The binder covers a mostly helical surface on a nuclear transport factor 2 family protein from Mucilaginibacter sp. This surface runs from a greasy N-terminal helix into a stretch dotted with lysines and alanines. The binder is a 77-residue miniprotein with two helices joined by a loop. Every structure here, and every gain, loss or tie, is a computational estimate rather than a measurement.

Target: MKKLTGLLLILSLFTVTAFAQSADQKAVAKQIEALRKAMIAGDRAALNSLTLPDLHYAHSMDVIQTRSGFVDSLATKTWTFTKIIITKQEIHVSGNTATVTHRLYGDIKNVGKDAAKTALGVMQVWKKVNGKWLLLARSAYKLMPPNDVPPAQ

Starting binder, the first lead: DLVIKILILQIKILIKQFNEAAKDIRDSAKDIAKASGNKGLAKEEKEDAEEIIEDLKKEPEAQVSLLISMIKSLENQ

In silico complex, binder last:
């Protein structure tokens, strides 16, 4: 009797906690997809809506941009992503902070440069502010062979 | 019974959590869609939000069903 009642209460706490975690992970995944689309579109206002003012955006080539630098580069098409594929995404939520790792395979066309491909390991930090998950930090490194090959179409 | 009352409270908390998560997801999509200068992206953001909410709904439905089963088990003792 007491042991079964204790187990039922413990199980009920896990169900409530599991849902809260699952809801946050799905919300972060939605924001990552929105960010992917906004980056391809070069949509200034969407990019601003997805990021925090104090964003630190670190490129794989040791270039760090503020939010305005990141948004301006894409909106003016100084940097253009024509395709972005995300694979191997893992999202870990701790309270109002989420850490994300994934692989990014991009087709890029930068001003004054030939079209190119990039293959990156990416780490992101997202923060929940007033119910909304916004990008706080992003860092990337170049993937080494054989992991630098994008998945089949 | 105090245990049953706790389980009923947890059902109410779960429903409230879903409603708040759904509202937050919709509000986030609405902010992006309203800000976007691209009507295609704006439409996709709203549609993506509703697809995620519908998928998310399945979890609290299953969890509430489990909690109701626990309550019924205790009532039959």
């Amino acid at each position: 009797m007491k042991k079964l009642t204790g187990l039922l209460l413990i199980l009920s706490l896990f169900t409530v906690t599991a849902f809260a975690q699952s809801a946050d992970q799905k919300a972060v995944a939605k924001q990552i997809e929105a960010l992917r689309k906004a980056m391809i579109a070069g949509d200034r206002a969407a990019l601003n809506s997805l990021t925090l003012p104090d964003l630190h955006y670190a490129h794989s080539m040791d270039v760090i941009q503020t939010r305005s630098g990141f948004v301006d580069s894409l909106a003016t098409k100084t940097w253009t992503f024509t395709k972005i594929i995300i694979t191997k995404q893992e999202i870990h939520v701790s309270g109002n902070t989420a850490t994300v790792t994934h692989r990014l395979y991009g087709d890029i066309k930068n001003v004054g440069k030939d079209a190119a491909k990039t293959a990156l390991g990416v780490m992101q930090v997202w923060k929940k502010v007033n119910g909304k998950w916004l990008l706080l930090a992003r860092s990337a490194y170049k993937l080494m062979p054989p992991n630098d090959v994008p998945p089949a179409q | 019974d105090l245990v049953i009352k706790i389980l009923i409270l947890q059902i109410k908390i779960l429903i409230k959590q879903f409603n708040e998560a759904a509202k937050d997801i919709r509000d986030s999509a609405k902010d992006i869609a309203k800000a976007s200068g691209n009507k295609g992206l704006a439409k996709e953001e709203k549609e993506d939000a509703e697809e995620i909410i519908e998928d998310l709904k399945k979890e609290p439905e299953a969890q509430v069903s489990l909690l109701i089963s626990m309550i019924k088990s205790l009532e039959n003792q």

## Trial 1

Q: Binder Ala35 rests on target Ala45, Leu56 on target Phe19, Ala23 and Lys26, and Met70 on target Leu8. Does the A35N, L56F, M70F variant improve predicted binding?

A: No, it is a large regression, with no reliable docked structure. All three side chains become bulkier, so crowding is plausible, but none can be singled out.

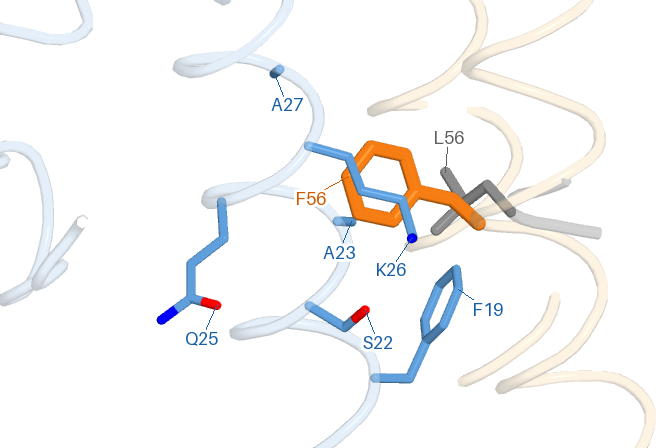
L56F near target Phe19, Ala23 and Lys26, with the old side chain gray, the new one orange and target residues blue. Each close-up shows one of several predicted models, with close polar atoms joined by dashes; the discussion ignores those that don't recur across predictions.

## Trial 2

Q: Binder Val3 touches target Thr5 and Leu9, while loop residue Gly37 grazes target Asp43. Tighter or looser predicted binding after V3L and G37K?

A: Much looser, and the binder finds no convincing position. Lysine might seem to suit a nearby aspartate, but the loop may need glycine's backbone freedom.

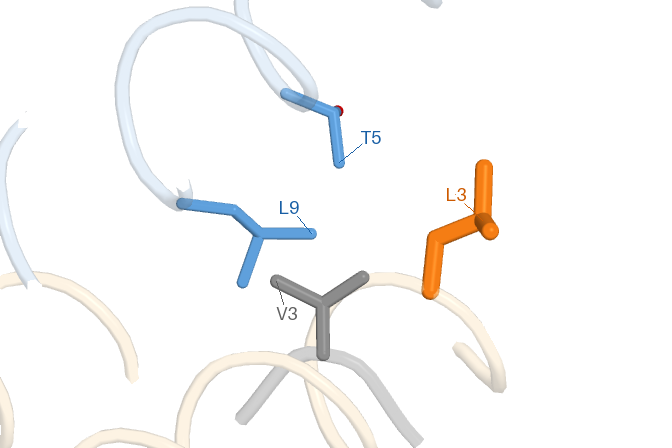
V3L beside target Thr5 and Leu9.

## Trial 3

Q: Binder Asp27 just reaches target Lys132, and Glu44 and Asp48 form salt bridges with target Lys37. Compared with the current lead, does D27Y, E44W, D48W improve modelled binding?

A: No, it declines sharply, leaving no trustworthy complex. Bulky aromatics cannot form salt bridges, and they probably fit poorly against these lysines.

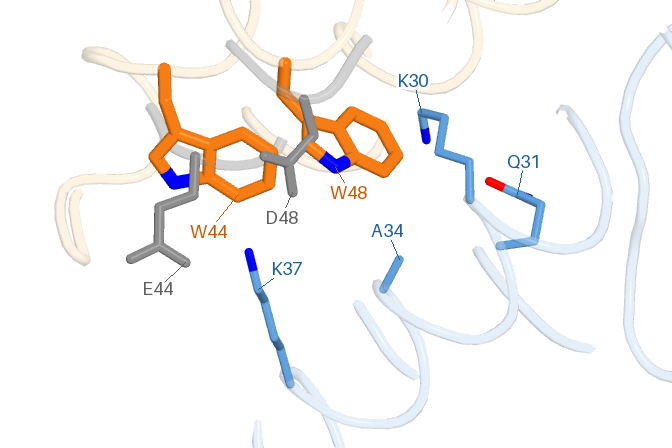
E44W and D48W near target Ala34 and Lys37.

## Trial 4

Q: Binder Leu14 brushes target Thr15, Val16 and Phe19, Ala35 sits on target Ala45, and Pro60 on target Phe19. Is L14E, A35G, P60A a predicted improvement?

A: Yes, a large one, and it becomes the current lead. Glu14 and Gly35 make only faint contact, while Ala60 stays on target Phe19. Elsewhere, binder Ser28 gains a hydrogen bond to target Gln31, and Asp55 loses its salt bridge to target Lys26. Removing proline may steady the second helix, and glycine may relax the loop.

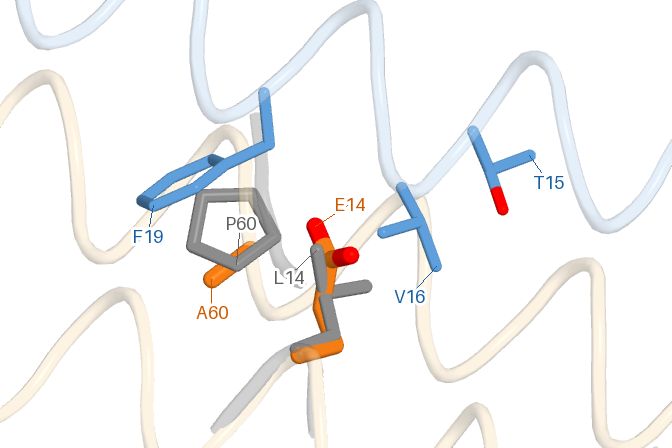
L14E and P60A around target Thr15, Val16 and Phe19.

## Trial 5

Q: Binder Val3 lies on target Thr5 and Leu9, Asp55 now only skims target Lys26, and Gln77 meets target Met1. Tighter or looser in the model after V3Y, D55R and Q77K?

A: Far looser, with no dependable pose. Tyrosine may be too large for its site, and arginine brings positive charge toward a lysine.

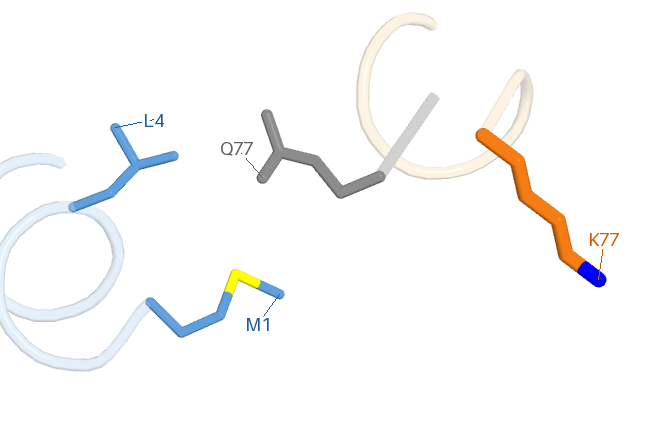
Q77K near target Met1 and Leu4.

## Trial 6

Q: Binder Val3 contacts target Thr5 and Leu9, and Glu14 hovers by target Thr15, Val16 and Phe19. Against the current lead, do V3L and E14L improve predicted binding?

A: Yes, it improves, and both are carried forward. Leu3 keeps the same partners, and the restored Leu14 packs against target Phe19, a patch that likely prefers hydrocarbon to charge. So trial 4's gain apparently does not need Glu14, and G37K becomes the likelier cause of trial 2's loss.

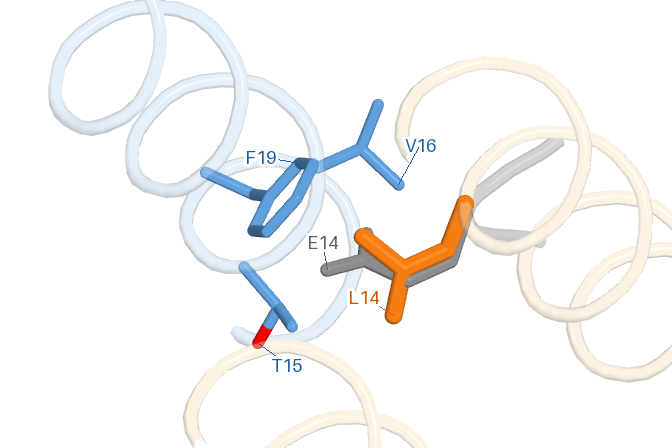
E14L facing target Val16 and Phe19.

## Trial 7

Q: Binder Asp31 pairs with target Lys132 and makes a backbone hydrogen bond with target Ser49. Ile32 lies on target Ala46 and Leu50, and Leu56 on target Phe19, Ala23 and Lys26. Does D31E, I32V, L56V improve computed binding?

A: No, it is a regression. Both valines keep their partners, but Glu31 loses the salt bridge and the hydrogen bond. The charge is unchanged, so side-chain length may matter here.

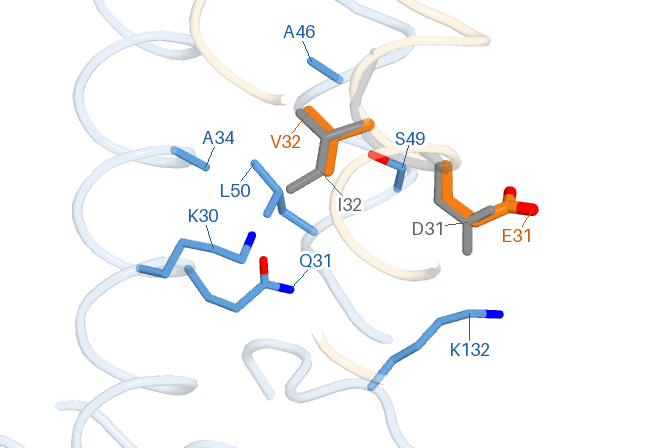
D31E and I32V near target Ala46, Ser49, Leu50 and Lys132.

## Trial 8

Q: Binder Ile6 grazes target Leu9, and Leu41 rests on target Lys37 and Ala38. Glu59 touches target Phe19, hydrogen-bonds to Ser22 and pairs with Lys26. Tighter or looser predicted binding after I6E, L41I and E59G?

A: Much looser, and the binder docks differently. Glu6 lands on target Ser94, Gly59 drifts toward target Ser139, and Ile41 has no stable partner. Losing Glu59's polar contacts plausibly helps unseat the original pose.

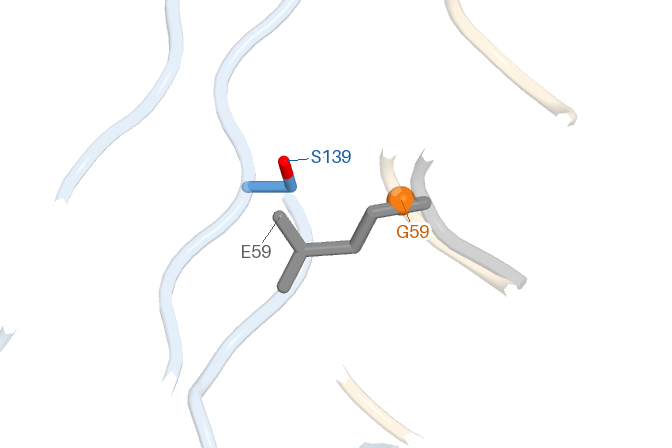
E59G near target Ser139.

## Trial 9

Q: Binder Glu45 pairs with target Lys30 and touches Ala34, while Leu56 spans target Phe19, Ala23 and Lys26. Next to the current lead, does E45M, L56T improve modelled binding?

A: No, it declines. Met45 keeps only Ala34, and Thr56 only Phe19. The short, polar threonine probably covers leucine's site poorly, though either substitution could contribute.

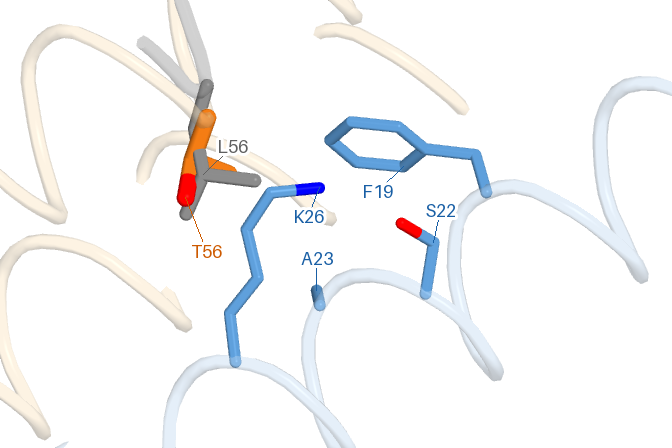
L56T beside target Phe19, Ala23 and Lys26.

## Trial 10

Q: Binder Ala29 skims target Lys30, Leu41 lies on target Lys37 and Ala38, and Leu67 on target Ser12. Is A29V, L41A, L67K a predicted improvement?

A: No, a regression. Val29 remains peripheral and Lys67 hydrogen-bonds to target Thr15, but Ala41 loses steady contact. Binder Ser36 also drops its hydrogen bond to target Asp43, suggesting that the loop end loosens.

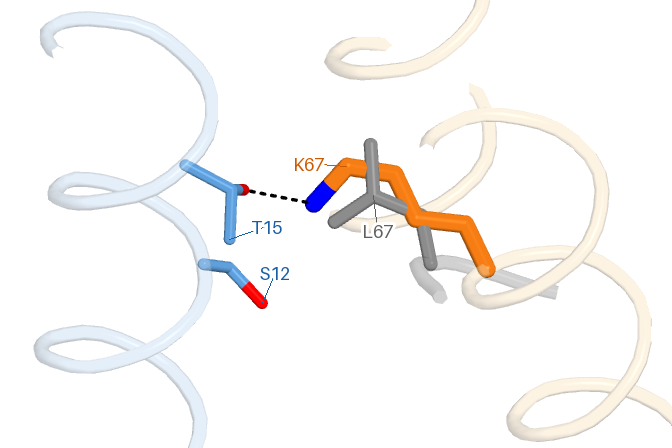
L67K near target Ser12 and Thr15.

## Trial 11

Q: Binder Phe18 meets target Phe19, Leu41 meets target Lys37 and Ala38, and Leu66 brushes target Thr15. Tighter or looser in the model after F18I, L41V and L66Y?

A: Looser. Ile18 stays on Phe19, and Tyr66 only grazes target Leu11. Val41, like isoleucine and alanine before it, holds no lasting contact, so this position may need more reach.

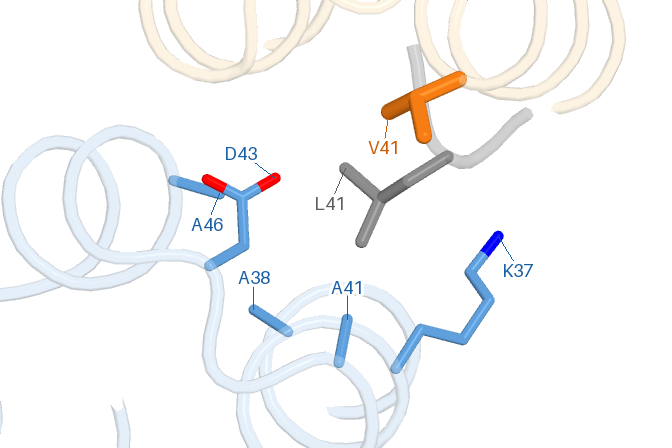
L41V near target Lys37, Ala38 and Asp43.

## Trial 12

Q: Binder Ile13 just reaches target Val16, Asp24 sits on target Gly131, and Gln63 on target Thr15. Compared with the current lead, does I13V, D24N, Q63A improve predicted binding?

A: Yes, it improves, and all three are kept. Val13 and Asn24 behave like their predecessors, Ala63 pulls back from Thr15, and binder Ser28 loses its hydrogen bond to target Gln31. The contacts do not explain the gain, though alanine may help by favoring a helix.

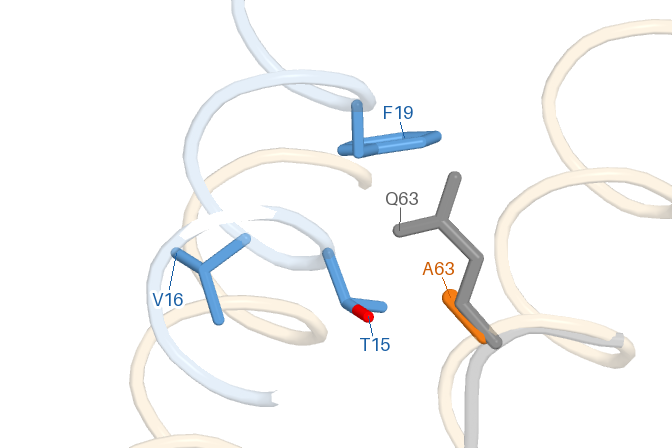
Q63A beside target Thr15, Val16 and Phe19.

## Trial 13

Q: Binder Leu41 now touches target Lys37 and Asp43, Glu45 pairs with target Lys30 and touches Ala34, and Ile52 lies on target Lys26 and Lys30. Does L41M, E45F, I52V improve computed binding?

A: No, it is neither better nor worse, so the current lead stays. Met41 reaches target Lys37 and Ala41, and Val52 keeps both lysines. Phe45 gives up the salt bridge but packs on target Ala34 and Ala46, which may compensate.

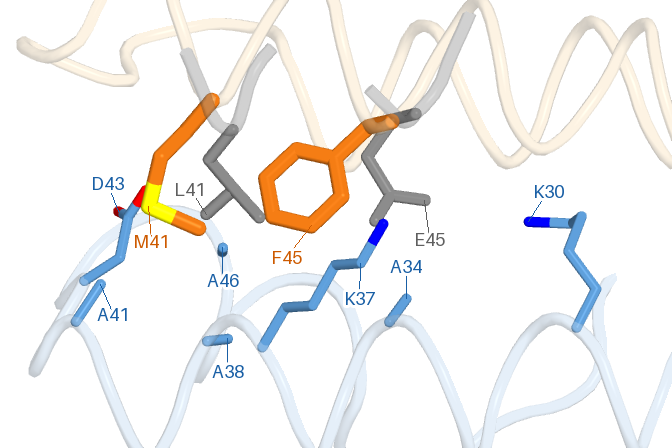
L41M and E45F among target Ala34, Lys37, Ala41 and Ala46.

## Trial 14

Q: Binder Gln17 rests on target Phe19, Glu45 engages target Lys30 and Ala34, and Ala49 grazes target Lys30. Tighter or looser predicted binding after Q17G, E45M and A49P?

A: Looser. Gly17 nearly loses Phe19, Met45 keeps only Ala34, and Pro49 presses on Lys30. Glycine and proline both tend to weaken helices, a likely cost here.

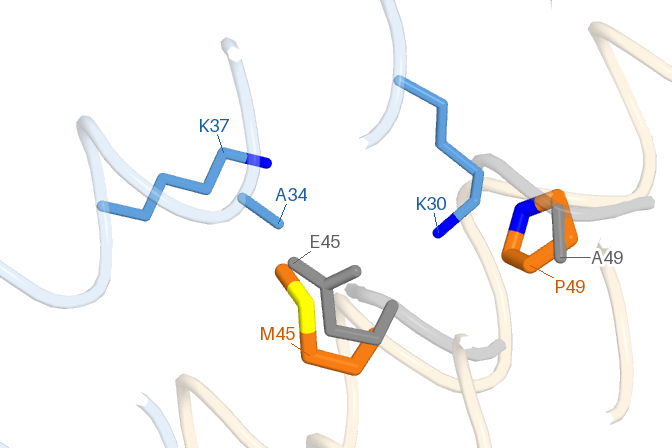
E45M and A49P near target Lys30 and Ala34.

## Trial 15

Q: Binder Leu41 contacts target Lys37 and Asp43, and Ile52 contacts target Lys26 and Lys30. Against the current lead, do L41M and I52V alone improve modelled binding?

A: No, it is on a par, and neither is kept. Both make the same contacts as in trial 13, with methionine apparently supplying the reach that position 41 needs. Since that trial differs only by E45F, phenylalanine there looks roughly neutral.

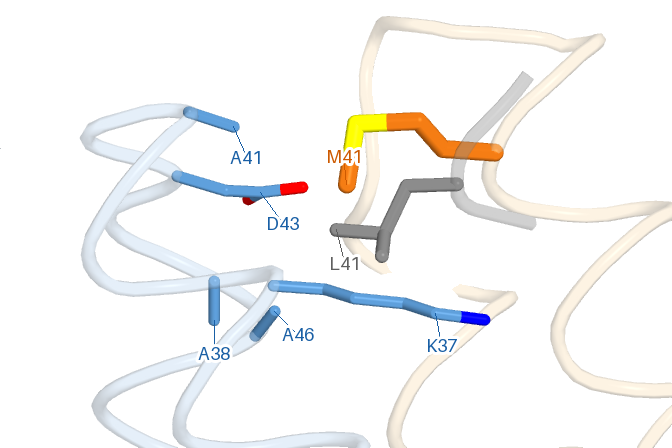
L41M near target Lys37, Ala41 and Asp43.

## Trial 16

Q: Binder Leu3 sits on target Thr5 and Leu9, Gly35 skims target Ala45, and Ser36 hydrogen-bonds to target Asp43. Is L3H, G35I, S36N a predicted improvement?

A: No, a large regression, with no credible docking. Histidine puts a polar ring against a greasy helix, and isoleucine may crowd the loop.

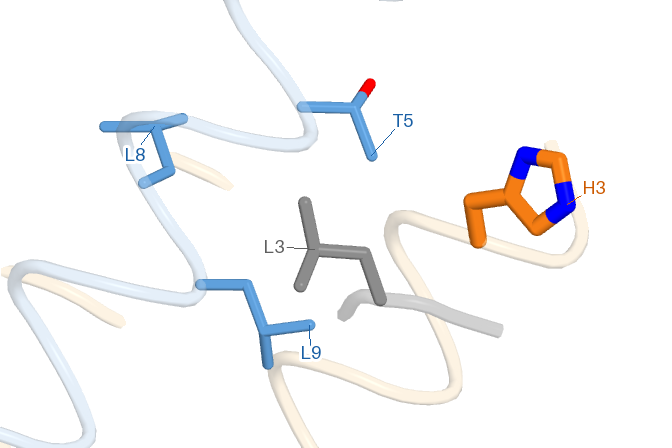
L3H beside target Thr5, Leu8 and Leu9.

## Trial 17

Q: Binder Phe18 lies against target Phe19, and Ile32 against target Ala46 and Leu50. Tighter or looser predicted binding after F18R and I32V?

A: Neither, really, so the current lead stands. Both keep their partners, with arginine's long stem perhaps standing in for the ring, although binder Asp31 loses its backbone hydrogen bond to target Ser49. The tolerance of Val32 suggests that trial 7's loss comes from D31E or L56V.

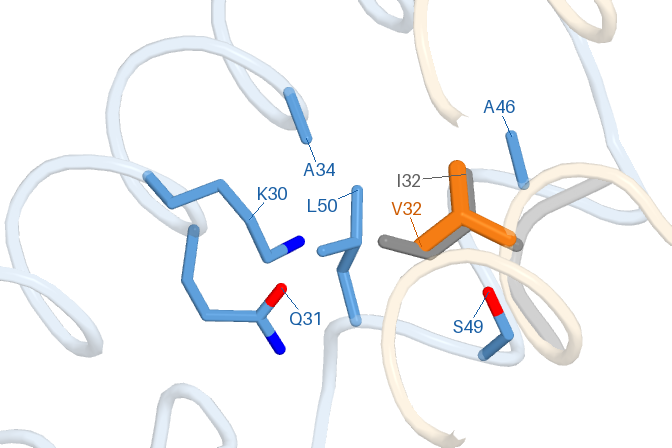
I32V near target Ala46 and Leu50.

## What the target wants

The best design comes from trial 12 and carries V3L, I13V, D24N, A35G, P60A and Q63A. It is predicted to bind far better than the starting design, with a confidently modelled interface.

Final binder: DLLIKILILQIKVLIKQFNEAAKNIRDSAKDIAKGSGNKGLAKEEKEDAEEIIEDLKKEAEAAVSLLISMIKSLENQ

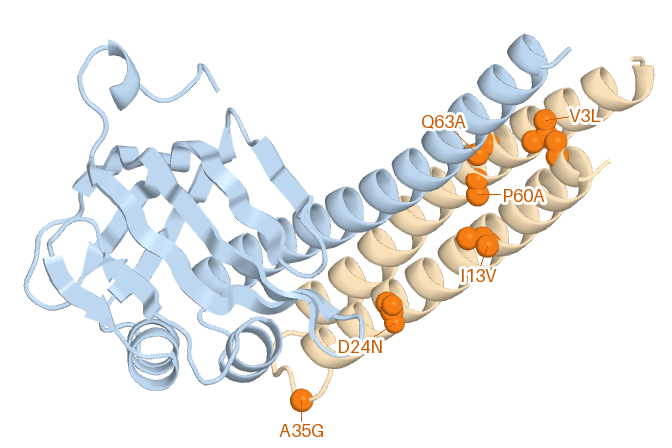
The final complex, with the target pale blue, the binder pale orange and side chains that differ from the start as orange spheres.

Because substitutions come in groups, most preferences are inferences. Along the target's N-terminal helix, the predictions favor medium-sized hydrophobic side chains, such as binder Leu3, Leu67, Met70 and Leu74. Target Phe19 is the hub, surrounded by binder Leu14, Gln17, Phe18, Leu56, Glu59 and Ala60. Position 18 appears flexible, whereas every variant replacing Leu56 fares worse.

Farther along, the predictions favor acids facing lysines: binder Glu59 for target Lys26, Glu44 and Asp48 for target Lys37, and Asp31 for target Lys132. Binder Glu45 pairs with target Lys30, but phenylalanine can stand in. Position 41 suits leucine or methionine, while positions 32 and 52 accept isoleucine or valine.

The predictions favor a loop of small residues, with Gly35, Gly37 and a Ser36 that hydrogen-bonds to target Asp43. They argue against bulk in that loop, aromatic rings at binder positions 3, 44 and 48, short or beta-branched side chains at 41 and 56, and glycine or proline within the helices.